The target is surface antigen (D15) from Rhodopirellula sallentina, and the sequence shown may be a single domain of that protein. Its binding site is a strand near the C-terminus, along with neighboring strands and loops.

Target sequence: MRYERADIIRDDWMLTSRFNGQVSSERLLFSETLGLGGFDTIRGTDSRAYNADHGWIANFEFGPKTYRCGTLQEPQTLRAYGFVDMGNGYVDQPQPGEDAYTFALSTGVGLRYQMSDRLIARFDYGFGIEDIDAAERSDRAHLGLTWIPGRRL

Starting 65-residue minibinder: HPHELERELIEVTIDVKIGKDDNAAEKILEGKRRSDEIEEEAERRGIKNVRIRVRFELDIDIPGR

Predicted structure:
């Protein structure tokens, strides 16, 4: 299950909310675990630090509405935001020493810079409040570059 | 939140993680190869409006906390 929305608040602010849920039936589904941790799920935690059979992830971003910049020939946009990421995960039949479930909560700040129609840079700096591995706390900077290749020009 | 173009546009995201010990050039070529494979499959299935997004990801652990 997947749900996203964006709301404009007081004409100047944007709240983005994203929810991803996975519920496994009693049927054996081959191998689509919900990965908790990393750039798209719980920022500030290690990528896919916990792989769950069932669970959900919620992501909230809040900041000024999109700032438009650049030139008329090369329009650009910039978004700055704070975020909160959270999620639960559950594993059927955990191995010895493996957690049967986990809860993760993180917060941080981020930037998205659209340099062109085909090139988007993203930077998030996250801090885990309830880290997936509670014995080790860390901050993580996540850096991403999205390229959209031309097709059918 | 609804998307007005879902009937005509299919978006595919390819995630390529670049670890601290990885060769970045090899990872970029991996992203291109996987993009080409998706394009070839879309053409074989007659899907003409596919938007491919190749995302390169780098995570940096900040020690000292």
């Amino acid at each position: 299950m997947r749900y996203e929305r964006a709301d404009i608040i007081r004409d100047d602010w944007m709240l983005t909310s994203r929810f991803n849920g996975q519920v496994s039936s009693e049927r054996l589904l081959f191998s689509e675990t919900l990965g908790l941790g990393g750039f798209d799920t719980i920022r500030g935690t290690d990528s896919r630090a916990y792989n769950a059979d069932h669970g959900w992830i919620a992501n909230f971003e809040f900041g000024p509405k999109t700032y438009r910049c650049g030139t008329l020939q090369e329009p650009q946009t910039l978004r700055a935001y704070g975020f909160v990421d959270m999620g639960n995960g559950y594993v059927d039949q955990p191995q010895p020493g493996e957690d049967a479930y986990t809860f993760a909560l993180s917060t941080g700040v981020g930037l998205r810079y659209q340099m062109s129609d085909r090139l988007i840079a993203r930077f998030d700096y996250g801090f885990g409040i309830e880290d997936i591995d509670a014995a080790e706390r860390s901050d993580r900077a996540h850096l991403g570059l999205t390229w959209i290749p031309g097709r059918r020009l | 939140h609804p998307h007005e173009l879902e009937r005509e546009l299919i978006e595919v995201t390819i995630d390529v993680k670049i670890g601290k010990d990885d060769n970045a050039a090899e990872k970029i070529l991996e992203g291109k190869r996987r993009s080409d494979e998706i394009e070839e499959e879309a053409e074989r299935r007659g899907i003409k409006n596919v938007r491919i997004r190749v995302r390169f990801e780098l995570d940096i652990d900040i020690p000292g906390r």

The binder's second strand runs antiparallel to target residues 139 to 147, joined to them by backbone hydrogen bonds. Every structure and outcome here is a computational prediction, with no experiment behind it. Each design is made from, and compared with, the best one so far, called the reference.

What does p.Ile52Phe do in the binder's second strand? It comes out far behind in the prediction. Ile52 only grazes target Trp147, Ile148 and Pro149, and with Phe the complex cannot be modelled reliably. The rigid ring may be too large for this spot.

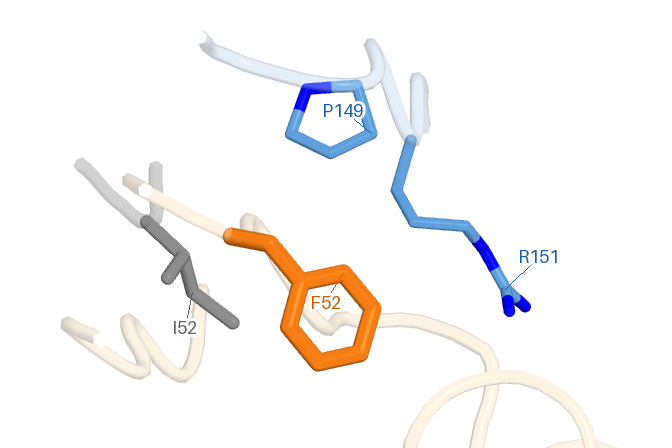
The p.Ile52Phe swap near target Pro149 and Arg151, with the old side chain gray, the new one orange and target residues blue. Here and below, any dashes link polar atoms that lie close in one sampled model; only those that persist from model to model count as bonds in the text.

How does p.Leu58Arg fare, midway along that strand? It is predicted to improve binding and becomes the reference. The backbone hydrogen bond to target Leu143 stays, while the leucine's packing against that residue goes, as does a salt bridge from binder Glu39 to target Arg151. These losses do not explain the gain.

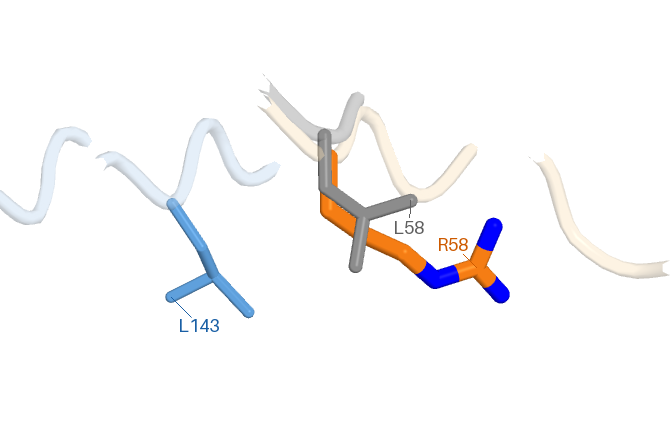
The p.Leu58Arg swap beside target Leu143.

What follows from p.Lys17Asn/p.Val54Trp, one swap in each strand? The pair is predicted to be severely deleterious, and no dependable binding arrangement emerges. Binder Lys17 only brushed target Ser47, whereas Val54 bonded to the backbone of target Trp147 and lay against its side chain. Crowding by the new indole is plausible, but the swaps are not separated.

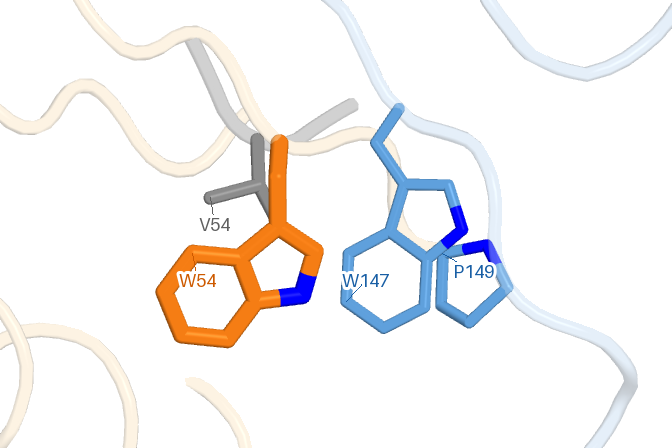
The p.Val54Trp swap with target Trp147 and Pro149.

What about reversing a charge with p.Glu57Arg? This is computed to be favorable and is carried forward. Binder Glu57 sat close to the like charge of target Asp40, while Arg57 rests against target Phe39. Relief of repulsion probably helps, and arginine's flat end suits an aromatic neighbor.

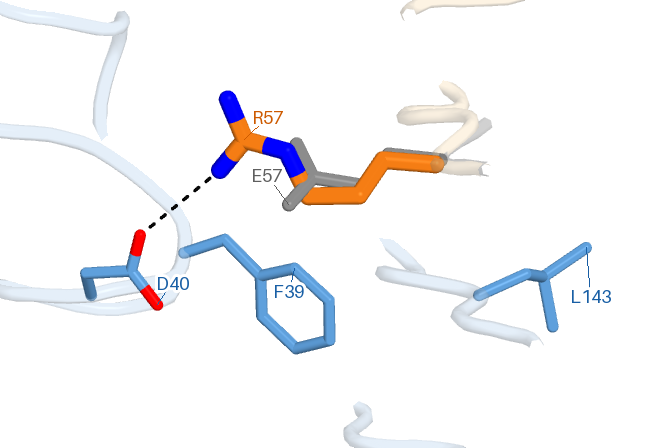
The p.Glu57Arg swap with target Phe39, Asp40 and Leu143.

How does the neighboring p.Phe56Met compare? It is predicted to impair binding. Both residues make the same backbone hydrogen bond to target Leu145, so the contacts offer no explanation. A rigid ring may support the strand better than flexible methionine does.

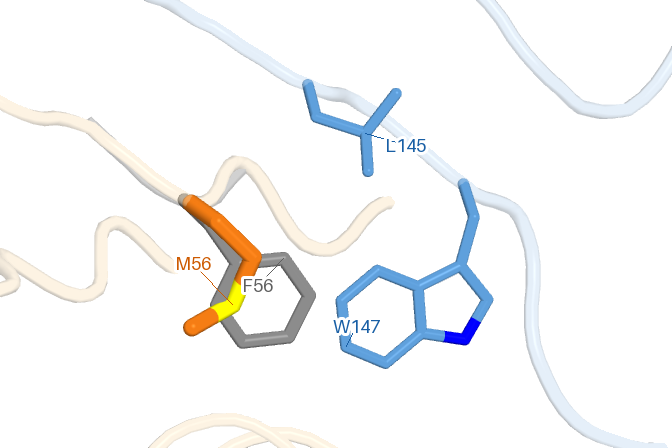
The p.Phe56Met swap near target Leu145 and Trp147.

What is the effect of p.Glu39Thr in the binder's second helix? The swap is predicted to be neutral, and the reference stands. Binder Glu39 by now hardly reaches target Arg151, and Thr makes no lasting contact, so there seems little to lose.

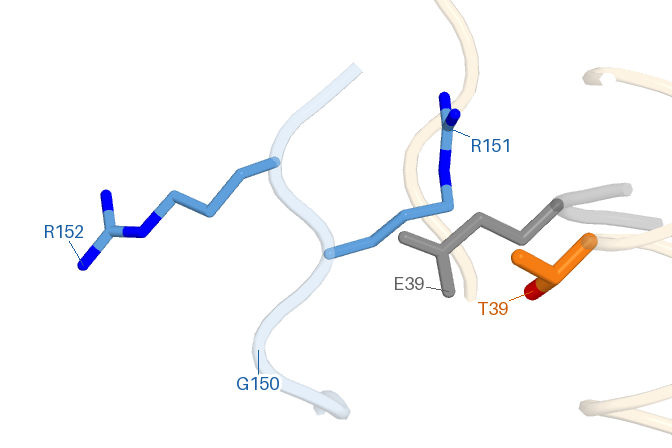
The p.Glu39Thr swap near target Gly150, Arg151 and Arg152.

What happens with p.Arg55Trp, back on the second strand? It comes out level in the prediction and is not kept. Binder Arg55 formed a salt bridge with target Asp40 but lay near the positive target Arg122. Trp instead leans on target Phe39 and Asp40, and binder Phe56 gains contact with target Trp147. New packing and less repulsion may offset the lost bridge.

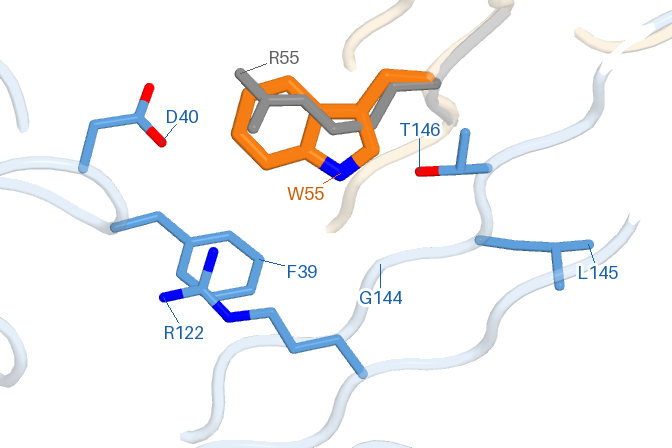
The p.Arg55Trp swap among target Phe39, Asp40, Arg122 and Thr146.

Where does p.Arg57Asp leave the design? It falls behind in the prediction. Asp still touches target Phe39 and adds packing and a hydrogen bond with target His142, while binder Asp61 stops resting on target Arg140. As with the original glutamate, negative charge seems poorly suited to the neighborhood of target Asp40.

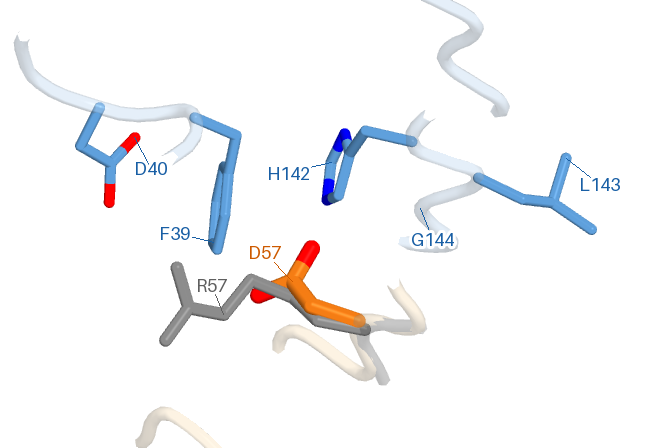
The p.Arg57Asp swap with target Phe39, Asp40 and His142.

And p.Arg58Glu, one position along? Its computed effect is unfavorable. The backbone bond to target Leu143 persists, and binder Lys48 even gains a backbone hydrogen bond to target Arg151. Arginine's lead over both leucine and glutamate suggests a preference for positive charge, though no charged partner is evident.

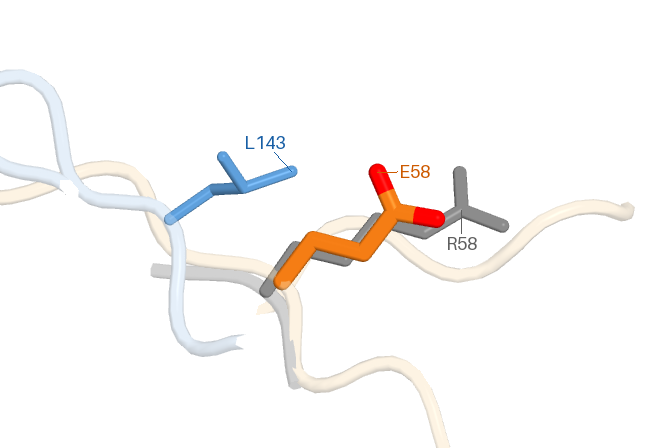
The p.Arg58Glu swap beside target Leu143.

What do the conservative swaps p.Glu39Gln/p.Ile52Val achieve? They are predicted to be harmless but bring no gain, so neither stays. Binder Gln39 meets target Arg152, replacing a faint contact with Arg151. Val52 only skims target Pro149, where Ile sat snugly, and binder Val54 also loses that proline. Small gains and losses may cancel.

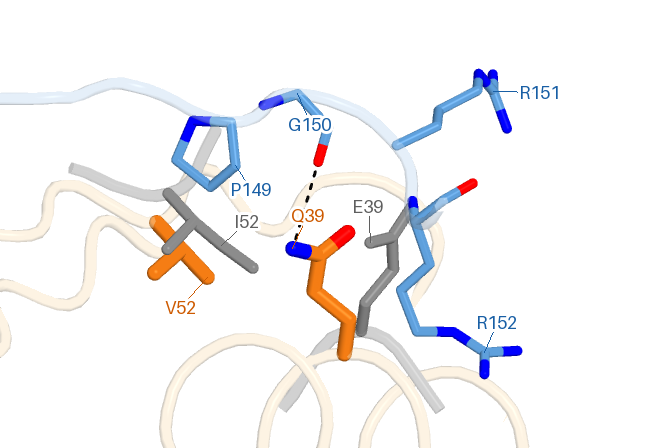
The p.Glu39Gln/p.Ile52Val swaps near target Pro149, Arg151 and Arg152.

What comes of p.Arg55Val/p.Asp61Trp, both in the second strand? The predicted effect is neutral, leaving the reference in place. Binder Val55 lies against target Thr146, giving up both the Asp40 bridge and the proximity to Arg122. Binder Trp61 loses a salt bridge to target Arg140, but covers that residue and Ser138 and hydrogen-bonds to the serine. Binder Asp59 also settles against target His142. Together, these contacts appear to make up for the missing ion pairs.

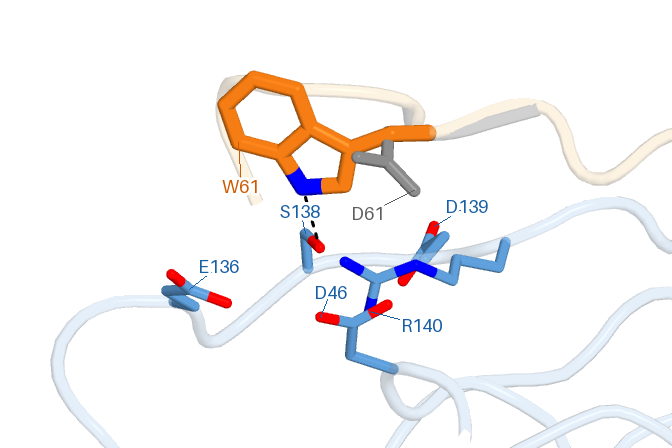
The p.Asp61Trp swap with target Ser138, Asp139 and Arg140.

How does the binder respond to p.Arg53Leu/p.Asp59Phe? The pair is predicted to impair binding greatly. Binder residue 53 touches target Thr146 either way, but Phe59 replaces a hydrogen bond to target His142 with simple packing. Binder Arg55 and Arg57 also lose their hold on target Asp40 and Phe39, respectively. The ring may disturb this patch, although Leu53 could contribute.

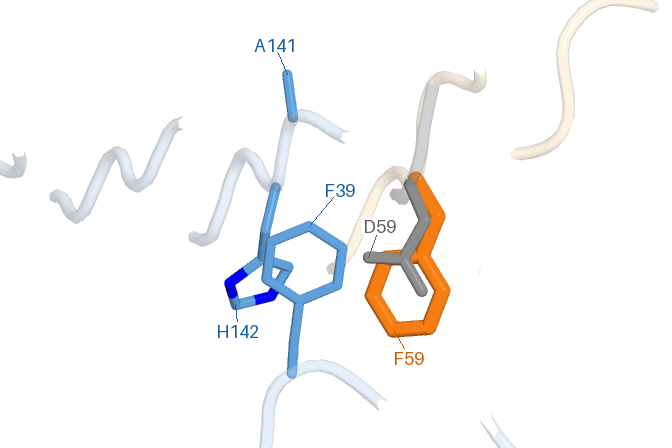
The p.Asp59Phe swap with target Phe39, Ala141 and His142.

What does p.Glu43Asn change in the second helix? It makes no real difference in the prediction and is set aside. Neither side chain stays in contact with the target, which probably explains the indifference.

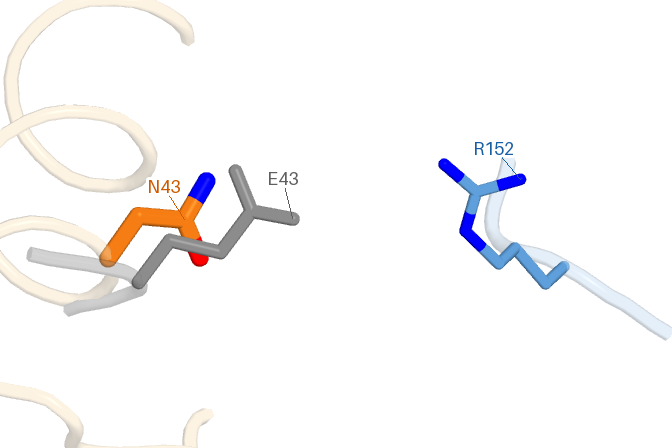
The p.Glu43Asn swap near target Arg152.

What of p.Lys32Asp/p.Val54Leu, spanning helix and strand? This design is predicted to be deleterious. Binder Lys32 lay against target Trp147, which the shorter Asp scarcely reaches. Binder Leu54 keeps valine's backbone bond to Trp147 and its packing with Trp147 and Pro149. Losing lysine's long chain beside the ring may matter, but so may leucine's different shape.

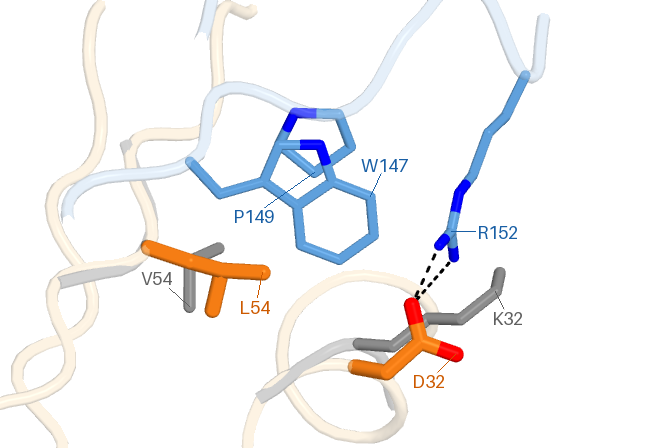
The p.Lys32Asp/p.Val54Leu swaps with target Trp147, Pro149 and Arg152.

How does p.Arg58Trp/p.Ile60Thr turn out? It trails the reference in the prediction. The backbone bonds to target Leu143 and Ala141 remain, and binder Trp58 adds packing against Leu143. As with the original leucine, that contact brings no evident advantage, though the smaller, more polar Thr60 could also account for the drop.

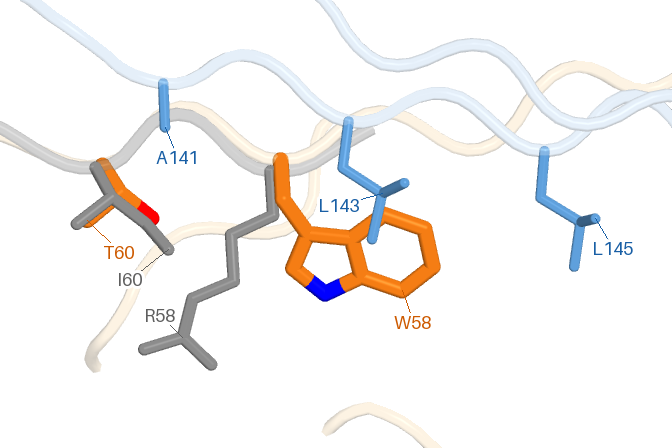
The p.Arg58Trp/p.Ile60Thr swaps with target Ala141, Leu143 and Leu145.

What results from p.Arg57Glu/p.Asp59Glu? The combination is computed to be unfavorable. Binder Glu57 touches target Phe39 but again brings negative charge close to target Asp40. The longer Glu59 rests on target His142 without aspartate's hydrogen bond. Position 57 fits the earlier single swaps, while the share due to position 59 is unknown.

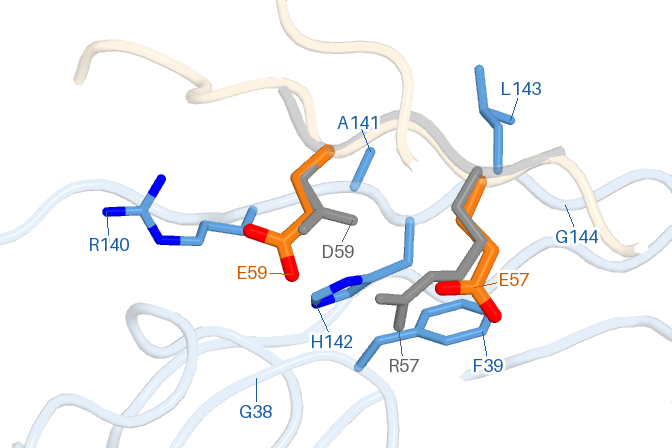
The p.Arg57Glu/p.Asp59Glu swaps with target Phe39, Arg140 and His142.

How do the leucines of p.Ser35Leu/p.Asp59Leu perform? They are predicted to be very harmful, and the binder cannot be placed with confidence. Binder Ser35, in the second helix, only grazed target Pro149, while Asp59 hydrogen-bonded to target His142. Leucine's side chain cannot make that bond, though added bulk at 35 might also be responsible.

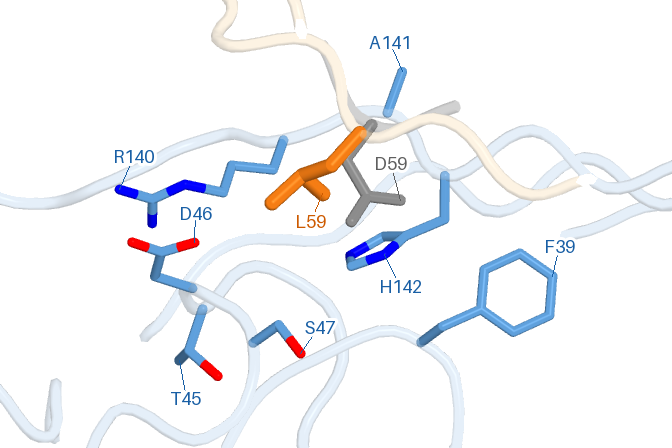
The p.Asp59Leu swap near target Phe39, Arg140 and His142.

What does p.Lys17Trp/p.Glu39Met do in the first strand and second helix? It comes out ahead in the prediction and becomes the reference. Binder Trp17 lightly touches target Phe39, where Lys had no stable contact, and binder Met39 gives up a faint contact with target Arg151. Binder Asp59 now nestles against target His142, and binder Arg57 replaces Arg55 as the positive charge near target Arg122. These modest shifts do not clearly explain the gain, and neither swap can be credited alone.

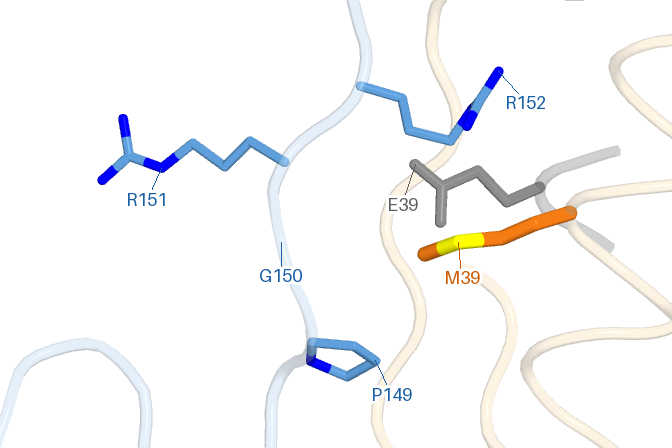
The p.Glu39Met swap near target Pro149, Arg151 and Arg152.

What is the result of p.Phe56Arg/p.Arg58Trp in mid-strand? A large loss of binding is predicted. The backbone bonds to target Leu145 and Leu143 survive, binder Trp58 lies against Leu143, and binder Trp17 closes on target Phe39. However, binder Asp59 loses its packing with target His142, and Asp61 its salt bridge to target Arg140. A charge beside the nonpolar Leu145 may be costly, but Arg58 is lost at the same time.

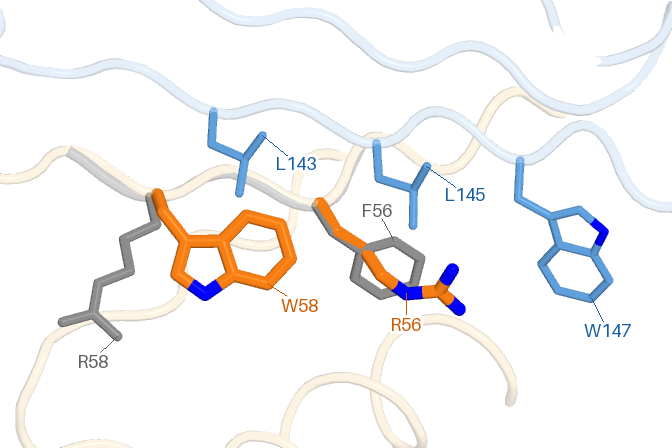
The p.Phe56Arg/p.Arg58Trp swaps with target Leu143, Leu145 and Trp147.

The best design overall carries p.Lys17Trp/p.Glu39Met/p.Glu57Arg/p.Leu58Arg. It comes out far ahead of the start in the prediction, with a confidently modelled interface in which binder Arg57 also forms a salt bridge with target Asp40.

Final sequence: HPHELERELIEVTIDVWIGKDDNAAEKILEGKRRSDEIMEEAERRGIKNVRIRVRFRRDIDIPGR

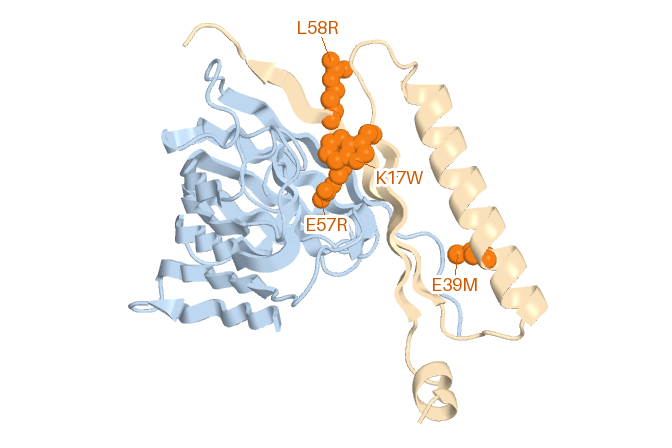
The whole final complex, with the target pale blue, the binder pale orange and side chains that differ from the start as orange spheres.

For this target, the predictions favor a paired strand in which binder Val54, Phe56, Arg58, Ile60 and Ile62 bond to the backbone of target Trp147, Leu145, Leu143, Ala141 and Asp139, respectively. Single swaps support arginine at 57, by target Phe39 and Asp40, arginine at 58 and phenylalanine at 56. Combined swaps suggest, less firmly, keeping a short hydrogen-bonding aspartate at 59 for target His142, and Val54 and Lys32 against target Trp147. Trp17 and Met39 are favored as a pair. Binder Arg51 and Arg53 against target Ile148, and Arg65 bridging to target Asp139, complete the modelled interface, though their importance is not isolated.

Binder positions 39, 43, 55 and perhaps 61 appear tolerant. The predictions argue against acidic residues at 57 or 58, a bulky ring at 52 and, more tentatively, larger residues at 54 or hydrophobic ones at 59.